The target was the flagellar FliJ protein from Laceyella.

Target sequence: MFTHRFEQEILLIQRDIQDCERQIAFHQDEMQRAHRHGETEIERFHRQEQLRWERKLRECTRDLIQAEQRLELAKQEEAAFLARNSDARQAGRSRNTWS

Starting nanobody, numbered sequentially along the chain: EVQLQASGGGLVQAGGSLRLSCAASGSISNGYEMAWYRQSPGKERELVAKSIGLVTIYADSVKGRFTISNDAAKNTVDLQMNSLKPEDTAVYYCNARILGGVGSSSSALDVWGQGTQVTVSS

This is the structural model for those sequences.
């Protein structure tokens, strides 16, 4: 209800984080392989790519924290709304049940 | 899934030129190492050229004569072969080292295409 969009946003960010982690592992392994083969320029290419994906991972992690905070606020707003509506229905129900 | 197909082989006289093309069925990333190998009968497959990003490496026997290049618009990796010699006669294969699948035991995979025959006559 109030929370559905925020929950979907979190799932998308989590997918992006997993993609970043896969890219980091790939470039770490390829960098080590290039090192063993003495391919210094290829090793440097993979090091630069690993750093780029690590920066992206930090950005996604910050986005996840912010999305979780938005979801928590939406949960609090929904709970307050439901409590007000429950109190109104109970108050009205009590007046009507004595009839 | 990435599949590779080499094409452009044929018969050419010594001193001639050919351009090989390696077409991919999936997206090729700048992060993937692309290569051309060749194999003559009775010999092991040997590296001809490889590239990743702007980095290129060539076998000593082809330096100055062969050029590897990427064509992002065509999703291909090409090998321009000039000043061909009979010794260049071989089946040429393209290869990519790509990101391994989710859940794979390895972070990278080698993908190989079917080869294309190059024959250089004297």
């Amino acid at each position: 209800m109030f929370t559905h969009r925020f929950e979907q946003e979190i799932l998308l960010i989590q997918r992006d984080i997993q993609d970043c982690e896969r890219q980091i592992a790939f470039h770490q392994d390829e960098m080590q392989r290039a090192h063993r083969h003495g391919e210094t320029e290829i090793e440097r290419f993979h090091r630069q790519e690993q750093l780029r994906w690590e920066r992206k991972l930090r950005e996604c992690t910050r986005d996840l924290i912010q999305a979780e905070q938005r979801l928590e606020l939406a949960k609090q707003e929904e709970a307050a709304f439901l409590a007000r509506n429950s109190d109104a229905r109970q108050a009205g129900r009590s007046r009507n049940t004595w009839s | 899934e990435v599949q590779l197909q080499a094409s452009g082989g044929g018969l050419v006289q010594a001193g001639g030129s050919l351009r090989l093309s390696c077409a991919a069925s999936g997206s090729i990333s700048n992060g993937y190492e692309m290569a051309w190998y060749r194999q003559s009968p009775g010999k092991e497959r040997e590296l001809v050229a490889k590239s990743i990003g702007l980095v290129t490496i060539y076998a000593d026997s082809v330096k100055g004569r062969f050029t590897i290049s990427n064509d992002a618009a065509k999703n291909t990796v090409d090998l321009q072969m000039n000043s061909l010699k009979p010794e260049d006669t071989a089946v040429y294969y393209c290869n990519a080292r790509i990101l391994g699948g989710v859940g794979s035991s390895s972070s990278a995979l080698d993908v190989w295409g079917q080869g294309t025959q190059v024959t250089v006559s004297s």

All structures and binding outcomes below were computed, and none was measured in an assay.

## Mutant 1: N30T and K50R

With N30T and K50R, predicted binding deteriorated relative to the reference, the best design so far and here the starting nanobody. K50 in CDR2 had formed a salt bridge with target E39, while N30 in CDR1 only grazed target F45. Arginine keeps the charge but is bulkier, which may have mattered close to the target's positive R33. The mutant had no reliable pose, and neither change could be blamed alone.

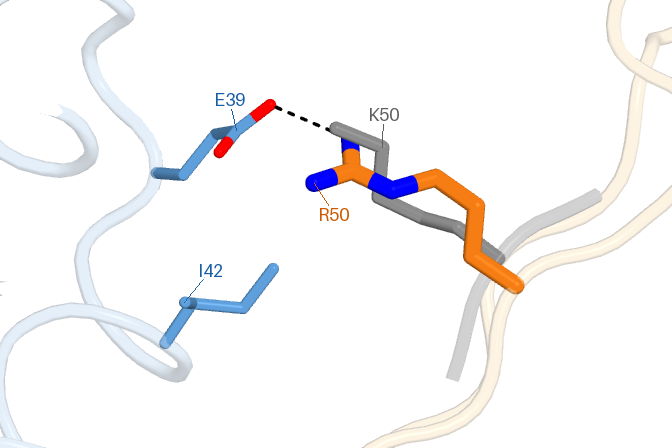
K50R is shown near target E39 and I42, with the old side chain gray, the new one orange and target residues blue. Here and below, any dashes link polar atoms that lie close in one sampled model; the text goes by what most predictions agree on, which may be fewer bonds.

## Mutant 2: G53A and V55Y

G53A and V55Y were evaluated together, and the prediction was strongly unfavorable. In CDR2, G53 had lightly touched target F45 and V55 had packed against target E41. Both changes added bulk, possibly more than the loop could accommodate, and no convincing complex emerged.

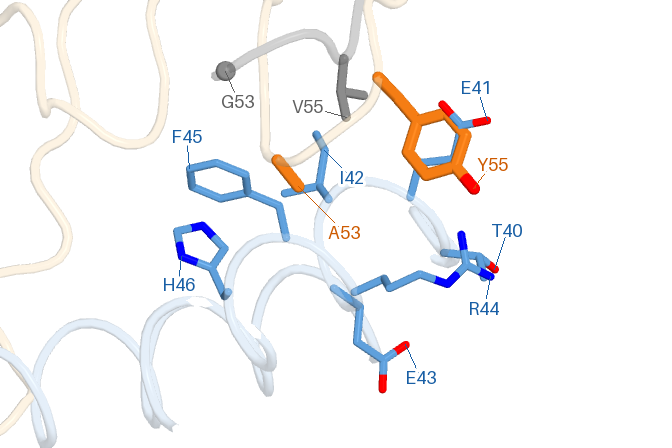
G53A and V55Y are overlaid on the reference pose beside target residues T40 to H46.

## Mutant 3: G31A and K50R

In simulations, the mutant with G31A and K50R was predicted to bind far less favorably than the reference. G31 in CDR1 had brushed target F26, H27, F45 and H46, so even an added methyl group might have crowded it. The lysine that paired with target E39 was also replaced again, and the pose became uncertain. Both pairs containing K50R had now fared poorly, although that did not isolate its effect.

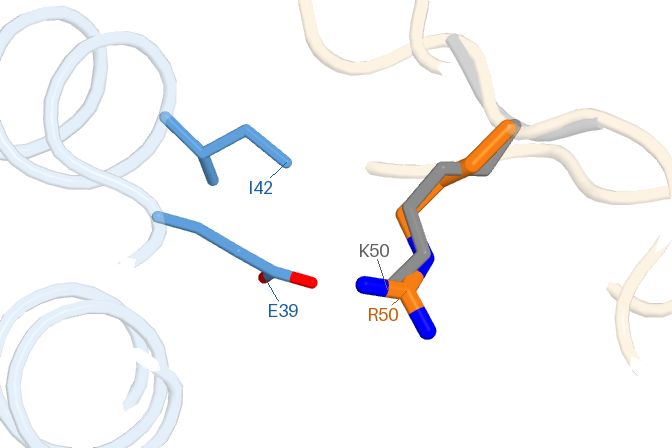
K50R is overlaid on the reference pose near target E39 and I42.

## Mutant 4: I98V

The I98V mutant was predicted to bind about as strongly as the reference, which was retained. Isoleucine and valine at this CDR3 position both barely reached target F26, suggesting that the missing methyl group had contributed little.

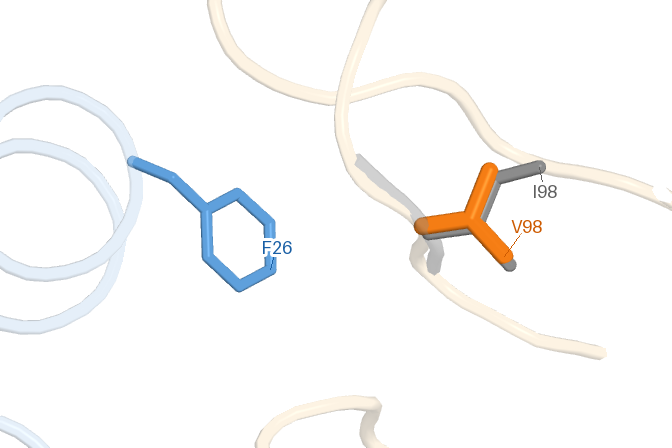
I98V is shown beside target F26.

## Mutant 5: R97H and S107Y

Modelling suggested that R97H with S107Y severely hindered recognition of the target. In CDR3, R97 had made a salt bridge with target E30 and lain against target R33. S107 had packed on target F26 and D29 and hydrogen-bonded to the latter. Histidine is short and mostly neutral, and tyrosine holds its hydroxyl much farther out than serine, so both polar links were plausibly lost. No dependable pose remained.

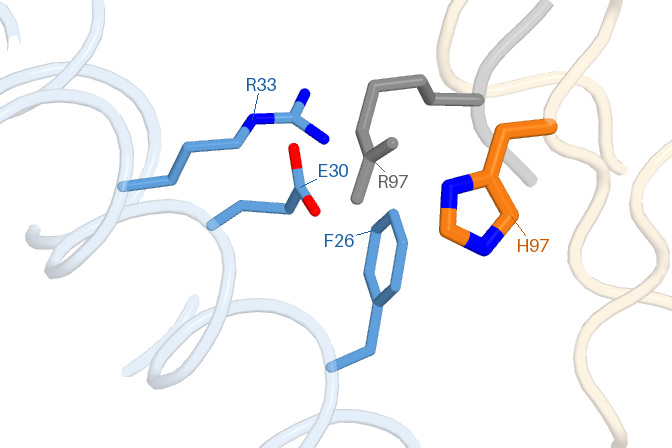
R97H is shown with target F26, E30 and R33.

## Mutant 6: L99P

For L99P, the computed outcome was positive for binding, and this mutant became the reference. L99 in CDR3 had packed against target R22 and F26. Proline kept only the F26 contact, and binder V102 also lost its packing on R22. These losses did not explain the gain. Proline restricts the backbone, so it may have held the loop in a shape suited to binding.

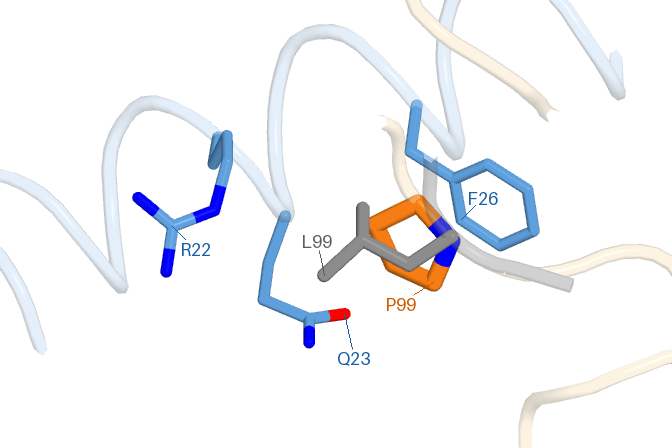
L99P is shown with target R22, Q23 and F26.

## Mutant 7: Y32N and P99Y

With Y32N and P99Y, predicted binding deteriorated sharply. In the reference, Y32 in CDR1 hydrogen-bonded to target Q23, and both Y32 and P99 rested on target F26. The changes removed an aromatic ring from one loop and proline's constraint from the other. Either could have disturbed the packing around F26, but the mutant could not be placed with confidence.

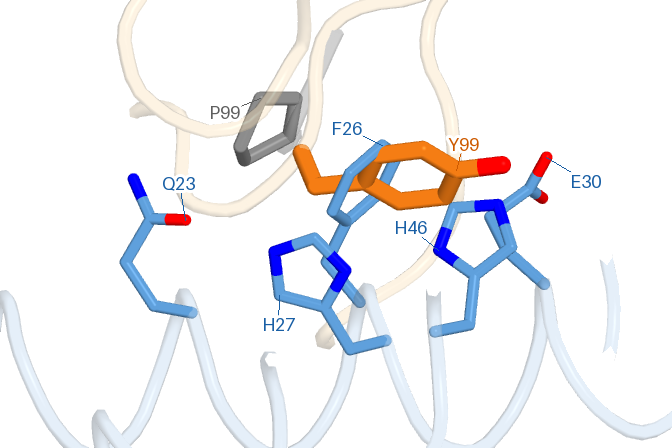
P99Y is overlaid on the reference pose near target Q23, F26, H27, E30 and H46.

## Mutant 8: E33R and R97Q

E33R and R97Q were assessed as a pair, and the computed verdict was strongly unfavorable. Binder E33 in CDR1 had formed a salt bridge with target R33, and binder R97 another with target E30. Reversing the first charge and neutralizing the second probably undid this complementary arrangement. No reliable pose was found.

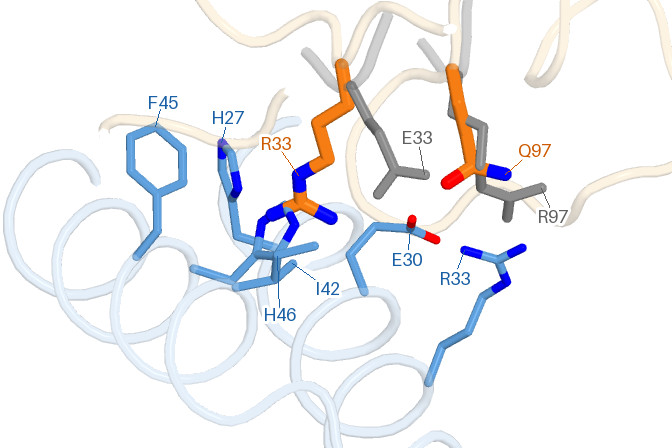
E33R and R97Q are overlaid on the reference pose near target H27, E30, R33 and H46.

## Mutant 9: I52V

In simulations, I52V had about the same predicted affinity as the reference and was not carried forward. I52 in CDR2 had packed against target I42, F45 and H46. The shorter valine kept I42 and F45 but lost H46, which instead formed a hydrogen bond with binder E33. The new bond may have offset the lost packing.

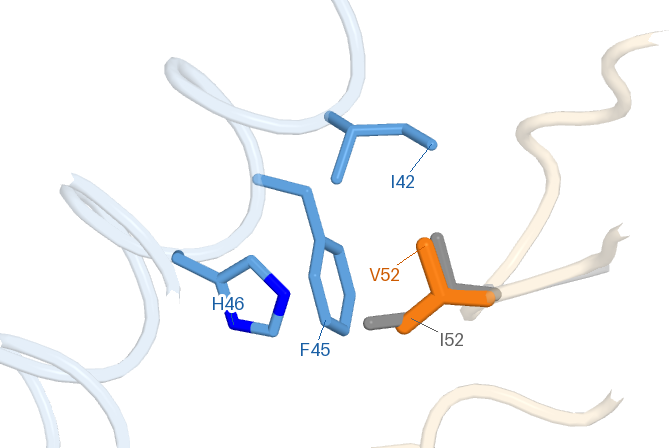
I52V is shown with target I42, F45 and H46.

## Mutant 10: P99E and G101V

The mutant with P99E and G101V was predicted to bind much more weakly than the reference. P99 had lain against target F26, while G101 in CDR3 only skimmed target R22. Glutamate suits an aromatic face poorly, and β-branched valine restricts a backbone that glycine leaves free. Either might explain the lack of a credible pose.

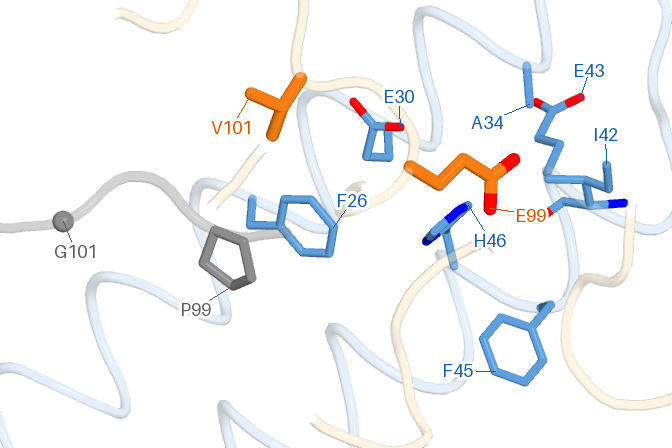
P99E and G101V are overlaid on the reference pose near target residues including F26, E30, F45 and H46.

## Mutant 11: V55I and G101Y

Modelling suggested that V55I with G101Y enhanced recognition of the target, and both changes entered the reference. V55 had packed only on target E41, whereas the longer isoleucine also reached the hydrophobic I42 and F45. Y101, like the glycine before it, hardly touched target R22. The contacts pointed to position 55, although the two effects were not separated.

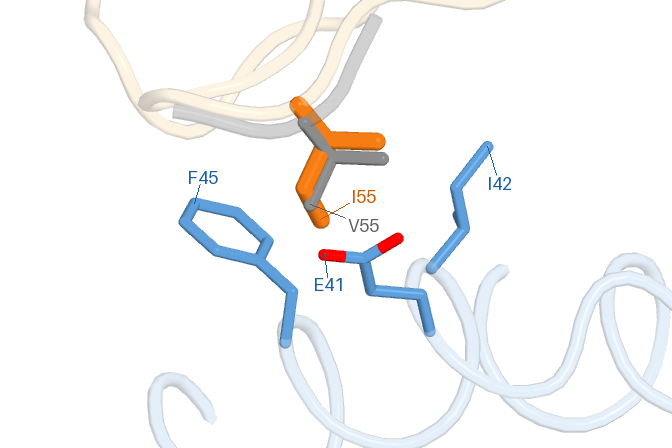
V55I is shown with target E41, I42 and F45.

## Mutant 12: I98V and A108V

For I98V with A108V, the computed outcome was positive for binding, and the pair was carried forward. A108 in CDR3 had packed on target F26, and the larger valine covered both F26 and E30. Binder S107 lost its packing on target D29 but kept the hydrogen bond. Position 98 stayed marginal to the interface. Since I98V alone had been neutral in an earlier background, A108V was the likelier source of the gain.

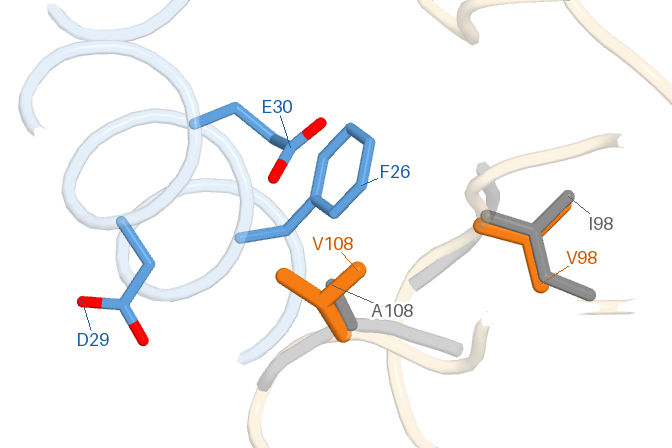
I98V and A108V are shown near target F26, D29 and E30.

## Mutant 13: N30W and V98Y

With N30W and V98Y, predicted binding deteriorated. Binder W30 made no lasting contact where asparagine had grazed target F45, and Y98 touched target F26 as lightly as valine had. Meanwhile, binder Y32 lost its hold on target Q23 and F26, and binder R97 lost its packing on target E30. The large rings apparently unsettled their neighbors without adding useful contact.

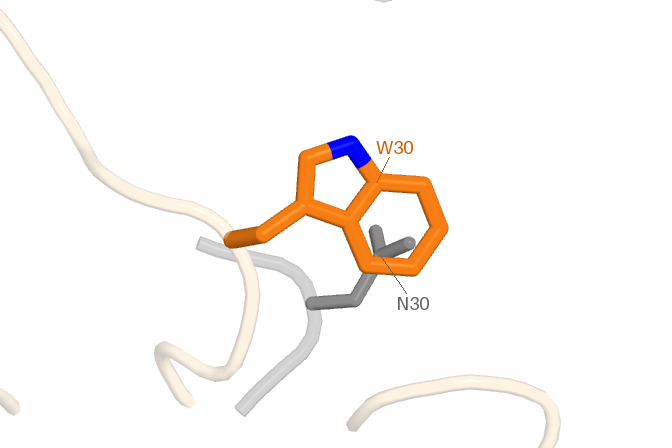
N30W is shown with no target residue close enough to be drawn.

## Mutant 14: R97W and S107R

R97W and S107R were evaluated together, and the prediction was strongly unfavorable. Tryptophan could not reproduce the salt bridge from R97 to target E30. Arginine might in principle have paired with target D29, but was perhaps too long for the spot where S107 hydrogen-bonded to it and packed on target A25. The pose was too uncertain to tell.

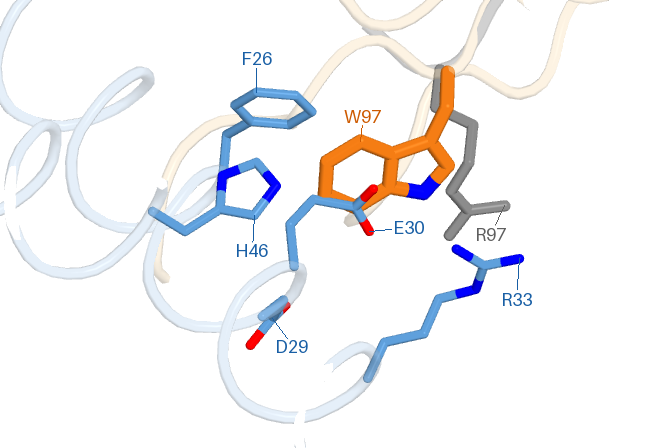
R97W is overlaid on the reference pose near target F26, D29, E30, R33 and H46.

## Mutant 15: I55S

In simulations, I55S was predicted to bind less favorably than the reference. I55 had packed on target E41, I42 and F45, whereas the small, polar serine merely brushed E41. Binder E33 was no longer close to the like-charged target E39, but any relief was evidently insufficient. This single change supported the value of hydrophobic packing at position 55.

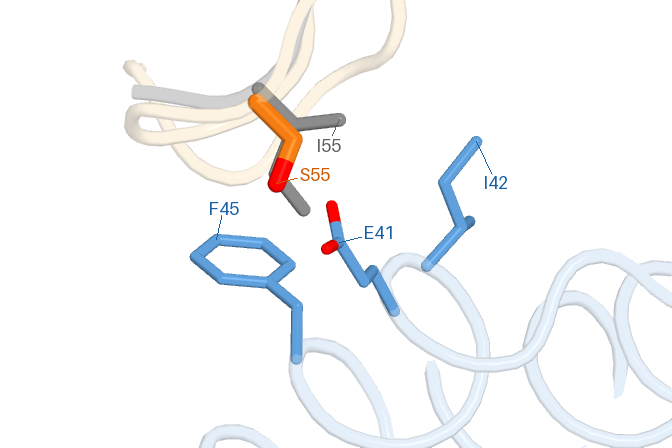
I55S is shown with target E41, I42 and F45.

## Mutant 16: G31A and E33T

The mutant with G31A and E33T was predicted to bind far more weakly and had no trustworthy pose. Threonine removed the binder's negative charge near target E30 and E39, but also its salt bridge with target R33. Alanine again added bulk where G31 skirted target F26, H27, F45 and H46. Either change could have been responsible.

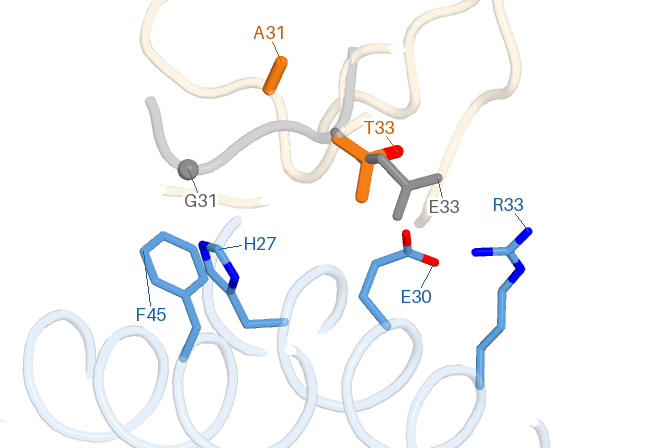
G31A and E33T are overlaid on the reference pose near target H27, E30, R33 and F45.

## The final design

The best design was mutant 12, carrying V55I, I98V, L99P, G101Y and A108V. It had a confidently modelled interface and was predicted to bind far better than the starting nanobody.

Final sequence: EVQLQASGGGLVQAGGSLRLSCAASGSISNGYEMAWYRQSPGKERELVAKSIGLITIYADSVKGRFTISNDAAKNTVDLQMNSLKPEDTAVYYCNARVPGYVGSSSSVLDVWGQGTQVTVSS

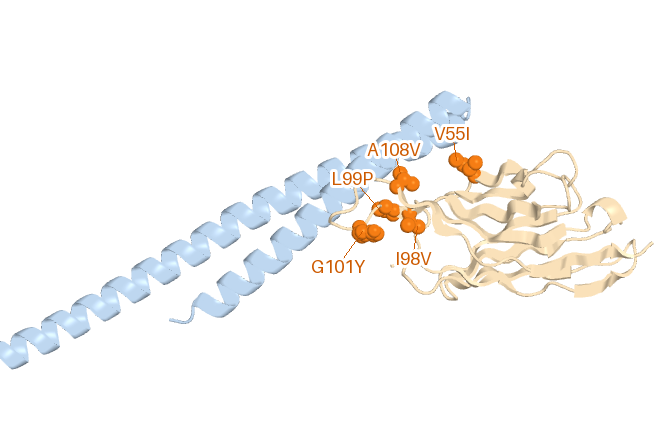
The final complex is shown with the target pale blue, the binder pale orange and side chains that differ from the start as orange spheres.

The predictions favored close packing on two hydrophobic patches of the target's helices. Target F26 was covered by the binder's aromatic Y32 and compact P99 and V108. Target I42 and F45 were met by I52 and I55, with I57 also on I42. Medium aliphatic side chains suited this second patch: valine served as well as isoleucine at 52, but serine was inferior at 55.

The favored designs also kept salt bridges from binder E33, K50 and R97 to target R33, E39 and E30, respectively. Hydrogen bonds joined binder Y32 to target Q23, S107 to D29 and the G100 backbone to R22.

Changes to these charged residues, to G31 or G53, or to Y32, P99 or S107 all accompanied poorer predicted binding, as did large rings at binder positions 30, 55 and 98. These were tested only in pairs, so each warning remained tentative. Overall, the predictions favored preserving the charge pattern, keeping proline at 99 and adding modest hydrophobic bulk where a side chain already rested on the target.